User: A single acidic residue, a glutamate, sits in an otherwise largely hydrophobic site on this DUF192 domain-containing protein from Candidatus Pacearchaeota. What does a nanobody need there?

Target: MVVINHKGKKINIPAKKVSFFSTGLIFRTKNTKNLWFRNLPKGNFSLTSLFVFFPFLVLWLDEKNNVIDTRIAGPFKLSIKTKRIFSSIIEIPLNKRNIKIINFFVGKGNI

Starting nanobody: QVQLVESGGGLVQPGRSLRLSCAASGYISDDASMAWYRQAPGKQRELVASIFAGDRTVYADSVKGRFTISRDNGKNTVYLQMNSLKPEDTAVYYCNVGRILYWGQGTQVTVSS

Predicted starting complex, target first:
Amino acid sequence: MVVINHKGKKINIPAKKVSFFSTGLIFRTKNTKNLWFRNLPKGNFSLTSLFVFFPFLVLWLDEKNNVIDTRIAGPFKLSIKTKRIFSSIIEIPLNKRNIKIINFFVGKGNI
Amino acid sequence: QVQLVESGGGLVQPGRSLRLSCAASGYISDDASMAWYRQAPGKQRELVASIFAGDRTVYADSVKGRFTISRDNGKNTVYLQMNSLKPEDTAVYYCNVGRILYWGQGTQVTVSS
Repeated sequence: MVVINHKGKKINIPAKKVSFFSTGLIFRTKNTKNLWFRNLPKGNFSLTSLFVFFPFLVLWLDEKNNVIDTRIAGPFKLSIKTKRIFSSIIEIPLNKRNIKIINFFVGKGNI
Repeated sequence: QVQLVESGGGLVQPGRSLRLSCAASGYISDDASMAWYRQAPGKQRELVASIFAGDRTVYADSVKGRFTISRDNGKNTVYLQMNSLKPEDTAVYYCNVGRILYWGQGTQVTVSS
């Protein structure tokens, strides 16, 4: 579980802690766990969804776990990035288990 | 803090070989994915080769049979062996590990007569 802040609300997100080098969602099904990428390196970087076969919600977080940017990422994208400075990322597969979380961030009809 | 450093680029004649290296300054698990990308002048960055857990590899069609990706987890290093180089392989080459693309300096490869 990770507690995050968005629009003045605290939200508990079930997520597996993973390192910068984790393959993450690559070659998984959409029913895999939510992932929290912690301790990201400093510098100019982005996520890739090459070899990810399903869409997922990306949450960029600051050092206090405030959500600073959100995006629905499609499969097979070379680069997924934000212009904001961030400290960690949560990836949330678009699936039935996550429907309440997804509706909170992006509203109904985007699944 | 993890940093990735590409090296091994240079100017070579067509038909020659180069070996690129990417050293990481941190632990890389043997189940991590590693990849090489390249960007030619005026073109978008493209995937060249990937290596996954169990040493499964994927190559761009334009490099199949000529390039080989490999890794040495004992040295935290990924390699790209580039044989039978062609002028169209001229690009800046970048490495990455995992899901994070690190958009750094890269290493220049120039294949020219």

Advisor: That glutamate is target E91, which forms a salt bridge with R99 in the binder's CDR3. Numbering is sequential along each chain. All structures and binding effects here are computed, not measured.

User: What happens with V97M and L101S in CDR3?

Advisor: Predicted affinity falls. Originally, V97 rests against target F21, while L101 meets target T48, L78 and S79 and pairs its backbone with S46. Serine may give up useful packing, but the variant has no reliable pose, and neither swap is tested alone.

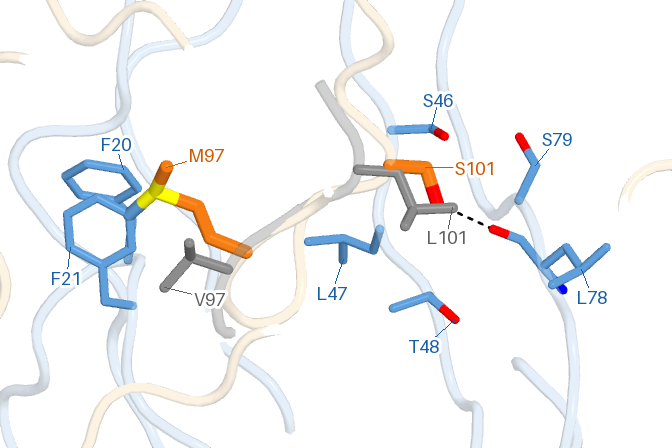
V97M and L101S near target F21, S46 and L78, with old side chains gray, new ones orange and target residues blue. These views use one predicted model apiece and draw its polar contacts as dashes; the description keeps to bonds found in a majority of the models.

User: And D31Q in CDR1 with I100Y in CDR3?

Advisor: Predicted affinity is about unchanged, so the starting design stays. D31 only grazes target T23, whereas I100 sits among target F20, L40, F45 and L47. That hydrophobic pocket may tolerate a ring, though the new side chains cannot be placed with confidence.

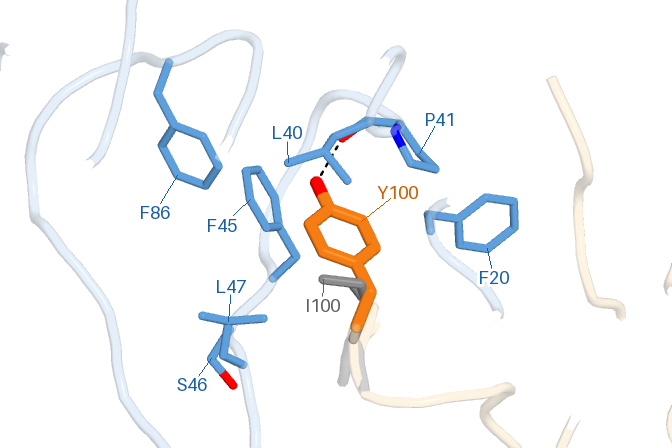
I100Y among target F20, L40, F45 and L47.

User: What about S33T in CDR1?

Advisor: The modelled interaction holds about steady, and the swap is not kept. Serine barely reaches the target, while threonine hydrogen-bonds to target T23 and leans on I26. Elsewhere, binder Q1 loses contact with target P41.

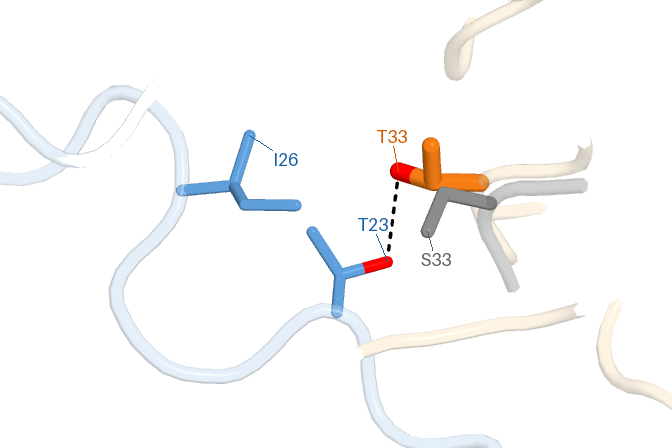
S33T beside target T23 and I26.

User: What does R99F do?

Advisor: It is predicted to diminish binding. Besides its salt bridge, R99 hydrogen-bonds to the backbone of target S22 and T48 and lies against T23, I26 and F37. Phenylalanine's placement is uncertain, but its ring cannot replace arginine's side-chain hydrogen bonds, a likely cost.

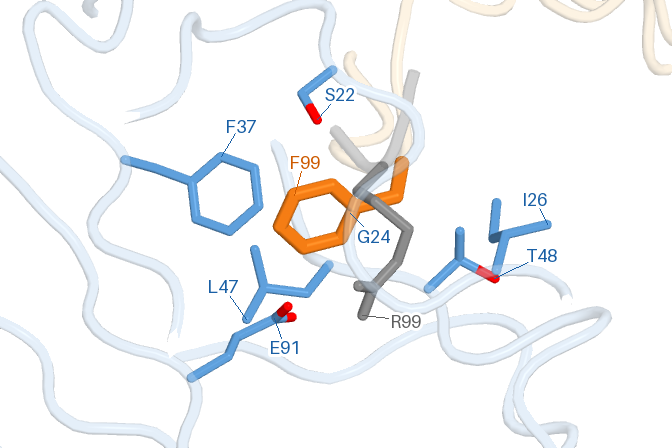
R99F near target F37, T48 and E91.

User: And R99Y?

Advisor: This design is also less likely to bind, by the model. No dependable pose emerges. Tyrosine offers a hydroxyl, but its rigid ring may be unable to serve target T48 and E91 together as arginine does.

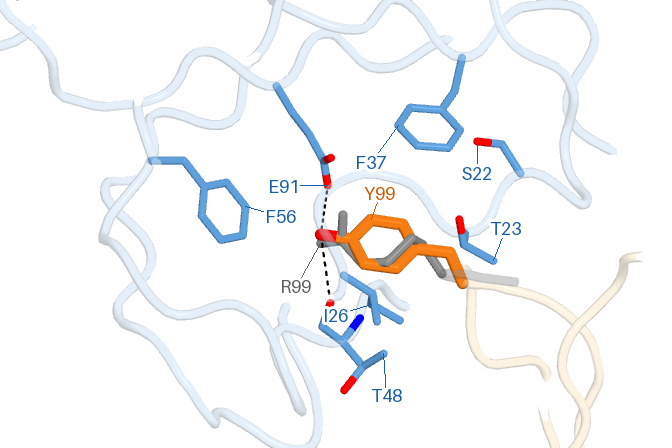
R99Y near target I26, T48 and E91.

User: How about F52V in CDR2 together with R99K?

Advisor: The modelled interaction gets weaker. F52 covers target I26, F27 and F51, and valine offers less surface. Lysine keeps the charge at 99 but lacks arginine's branched set of hydrogen-bond donors. Either swap could be responsible, and the pose is unresolved.

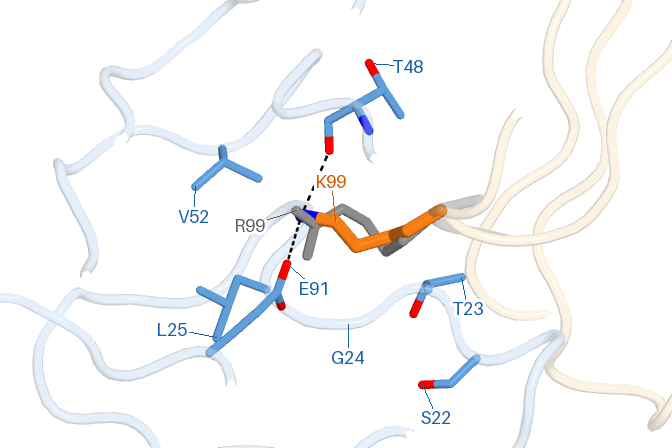
R99K near target T23, T48 and E91.

User: What comes of I100W?

Advisor: Predicted affinity rises, making this the best design so far. Tryptophan keeps isoleucine's partners, reaches target F37 and I89, and hydrogen-bonds to the backbone of target F20. Filling the pocket seems to outweigh losses elsewhere, including the backbone bond between binder R99 and target S22.

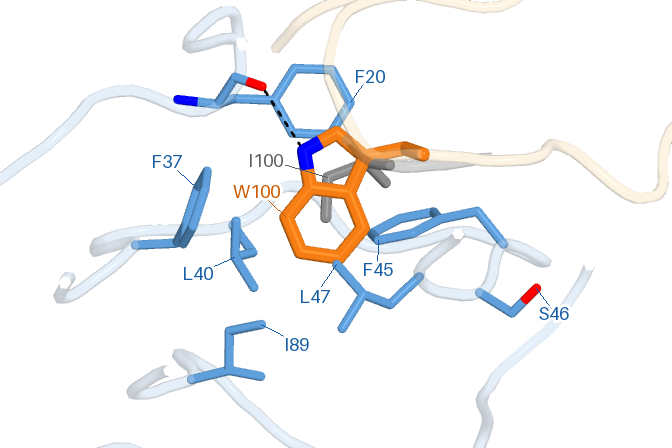
I100W among target F20, F37, F45 and I89.

User: From there, W100R?

Advisor: That is expected to reduce affinity sharply, so tryptophan stays. Arginine has no trustworthy pose, but putting a charge where the indole meets target F20, F37 and F45 would probably cost both packing and hydration.

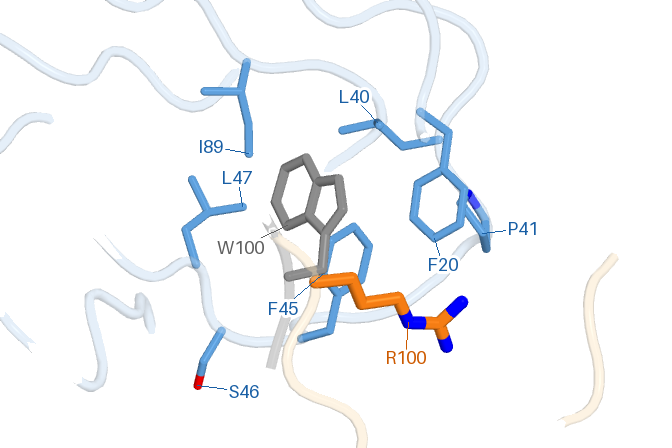
W100R among target F20, L40, F45 and I89.

User: What if one step combines S33T and R99Q?

Advisor: The pair is predicted to boost binding greatly, and both join W100 in the best design so far. T33 adds hydrogen bonds to target T23. Q99 trades the salt bridge for a hydrogen bond to target E91, keeps the bonds to T48 and adds one to the backbone of L25. Since S33T alone makes little difference in the starting design, glutamine may matter more, but this step cannot separate it from a joint effect.

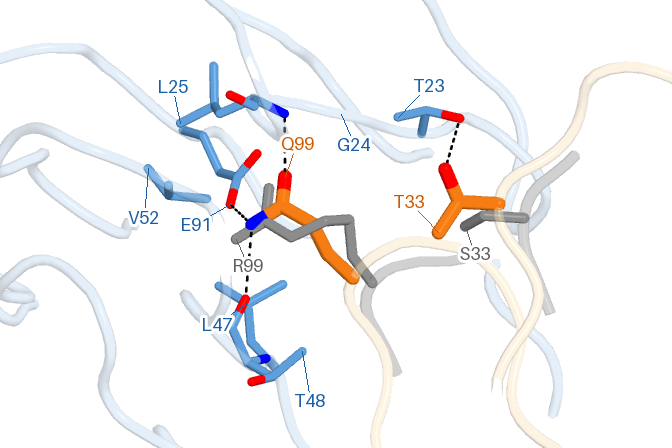
S33T and R99Q near target T23, L25, T48 and E91.

User: How does Q99S fare?

Advisor: Predicted affinity falls. Serine keeps the backbone pairing with target T48 and bonds to the backbone of T23, but it loses L25 and E91, along with the packing against G24 and I26. It appears too short to span this polar niche.

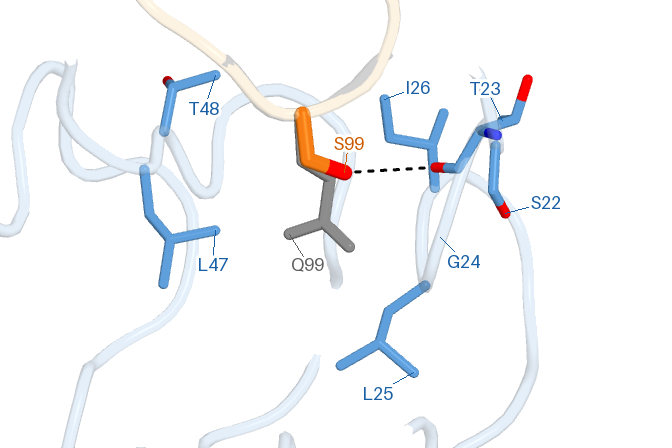
Q99S near target T23, L25 and T48.

User: And L101Y with Y102H, both in CDR3?

Advisor: Together they are expected to reduce affinity, so neither is kept. Y101 retains leucine's contacts with target S46, L78 and S79, and H102, like the tyrosine it replaces, only brushes target N44 and F45. The contacts do not explain the decline.

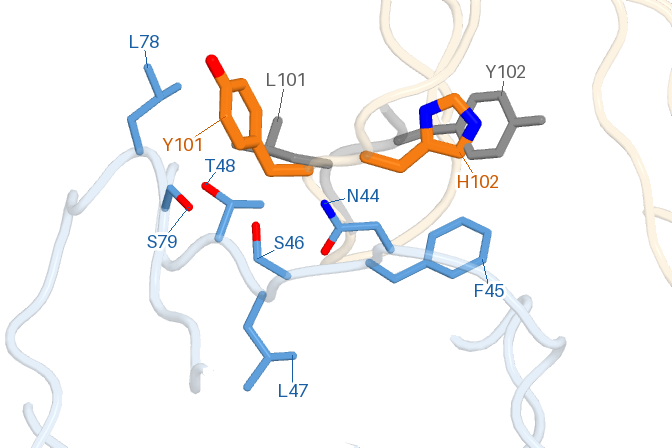
L101Y and Y102H near target F45, S46 and L78.

User: What about W100I, restoring the original residue?

Advisor: The modelled interaction gets stronger, and this becomes the best design so far. Isoleucine touches target F20, F37 and F45, giving up tryptophan's wider reach and hydrogen bond. Meanwhile, binder Q99 gains a backbone bond to target S22, and binder L4 and L47 gain contacts with target F21 and L50, respectively. With T33 and Q99 present, the smaller residue may let the loop settle better, which would explain the reversed preference.

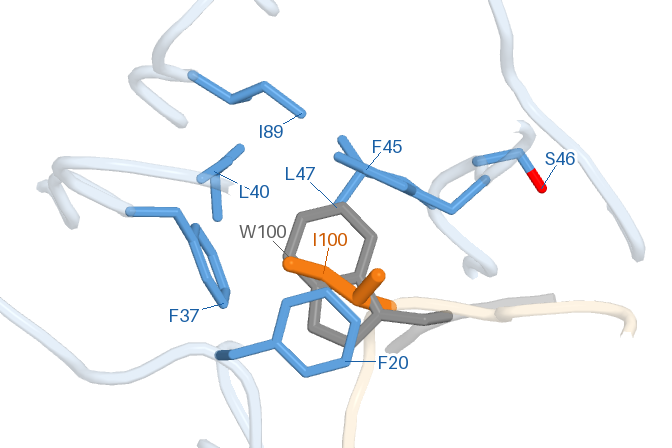
W100I among target F20, F37 and F45.

User: What does F52L do?

Advisor: It is predicted to diminish binding. Leucine holds on to target F27 but loses I26 and F51, suggesting that this patch favors the breadth of a phenyl ring.

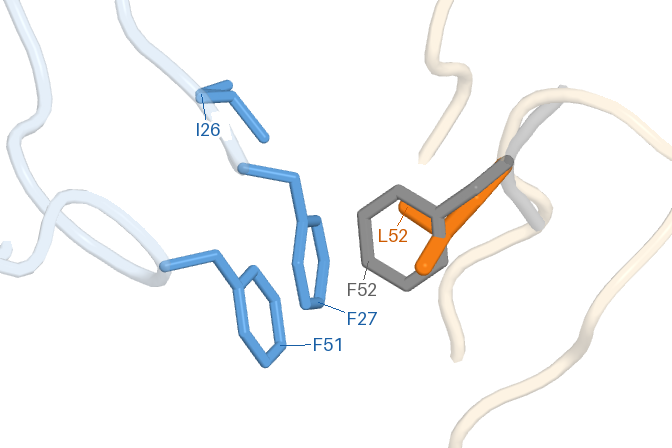
F52L beside target I26, F27 and F51.

User: And F52P?

Advisor: Predicted affinity falls here too, so F52 stays. Proline touches target F27 and F51 but misses I26. Binder T33 and A53 pick up contacts with target I26 and F27, apparently too little to replace the aromatic ring.

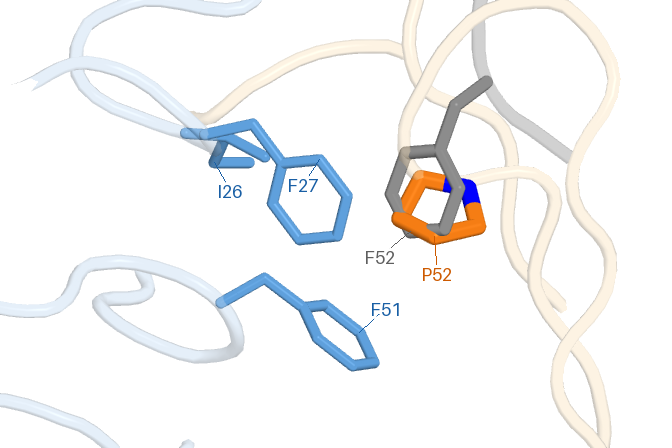
F52P beside target I26, F27 and F51.

User: How about Q99M?

Advisor: By the model, this design is less likely to bind. Methionine preserves the backbone bonds to target S22 and T48 and packs widely, reaching F37 and F56. However, glutamine's side-chain hydrogen bonds to target L25, T48 and E91 vanish. Satisfying those polar groups seems worth more than extra packing.

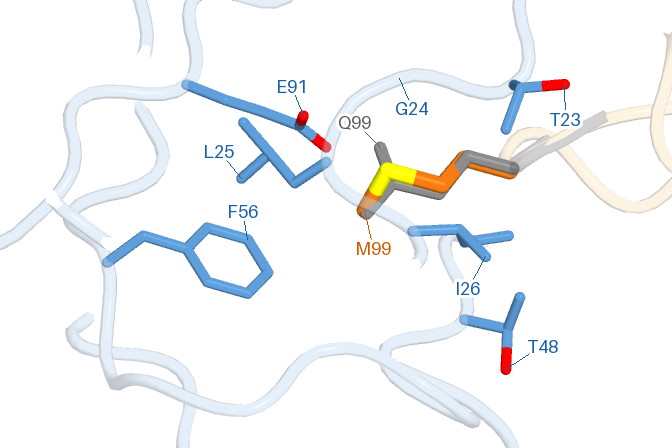
Q99M near target L25, T48, F56 and E91.

User: What happens with F52Y plus G98L in CDR3?

Advisor: The modelled interaction gets far weaker, and no reliable pose remains. G98 lightly touches target F21, S22, T23 and I26, so leucine may crowd that loop or strain CDR3. Tyrosine also brings a hydroxyl to the hydrophobic patch that F52 covers, and the two effects cannot be separated.

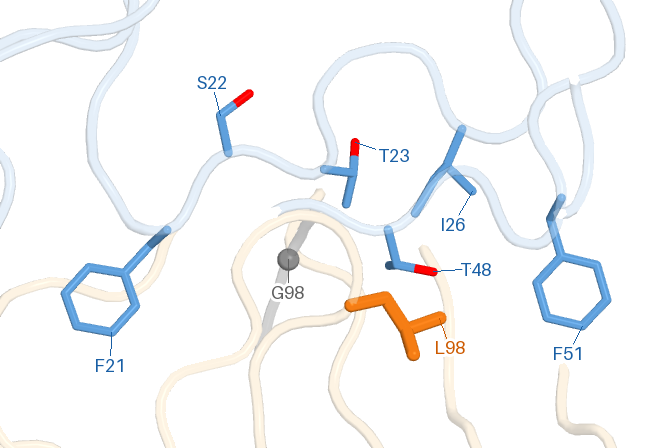
G98L near target F21, S22, T23 and I26.

User: Which design is best overall?

Advisor: The one carrying S33T and R99Q, with isoleucine back at 100. Its predicted affinity is far above that of the start, and its interface is modelled with confidence.

Final nanobody: QVQLVESGGGLVQPGRSLRLSCAASGYISDDATMAWYRQAPGKQRELVASIFAGDRTVYADSVKGRFTISRDNGKNTVYLQMNSLKPEDTAVYYCNVGQILYWGQGTQVTVSS

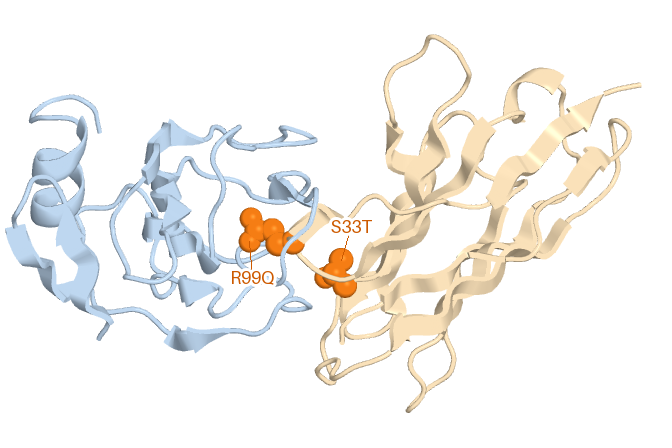
The final complex, with the target pale blue, the binder pale orange and the S33T and R99Q side chains as orange spheres.

User: So what does this target want from a binder?

Advisor: The predictions favor a polar anchor surrounded by hydrophobic packing. Binder position 99 does best with glutamine, which reaches target E91 and the backbone of L25 and T48, accompanied by binder T33 bonding to target T23. Position 100 needs a hydrophobic side chain whose best size depends on the rest of the design: isoleucine when T33 and Q99 are present. Phenylalanine at 52 spans target I26, F27 and F51, while binder L101 pairs with the backbone of target S46 and V97 meets target F21.

The predictions disfavor aromatic, short or nonpolar residues at 99, arginine at 100 and smaller side chains at 52. Swaps at 97, 98, 101 and 102 are tried only in pairs, so keeping those residues is more tentative advice.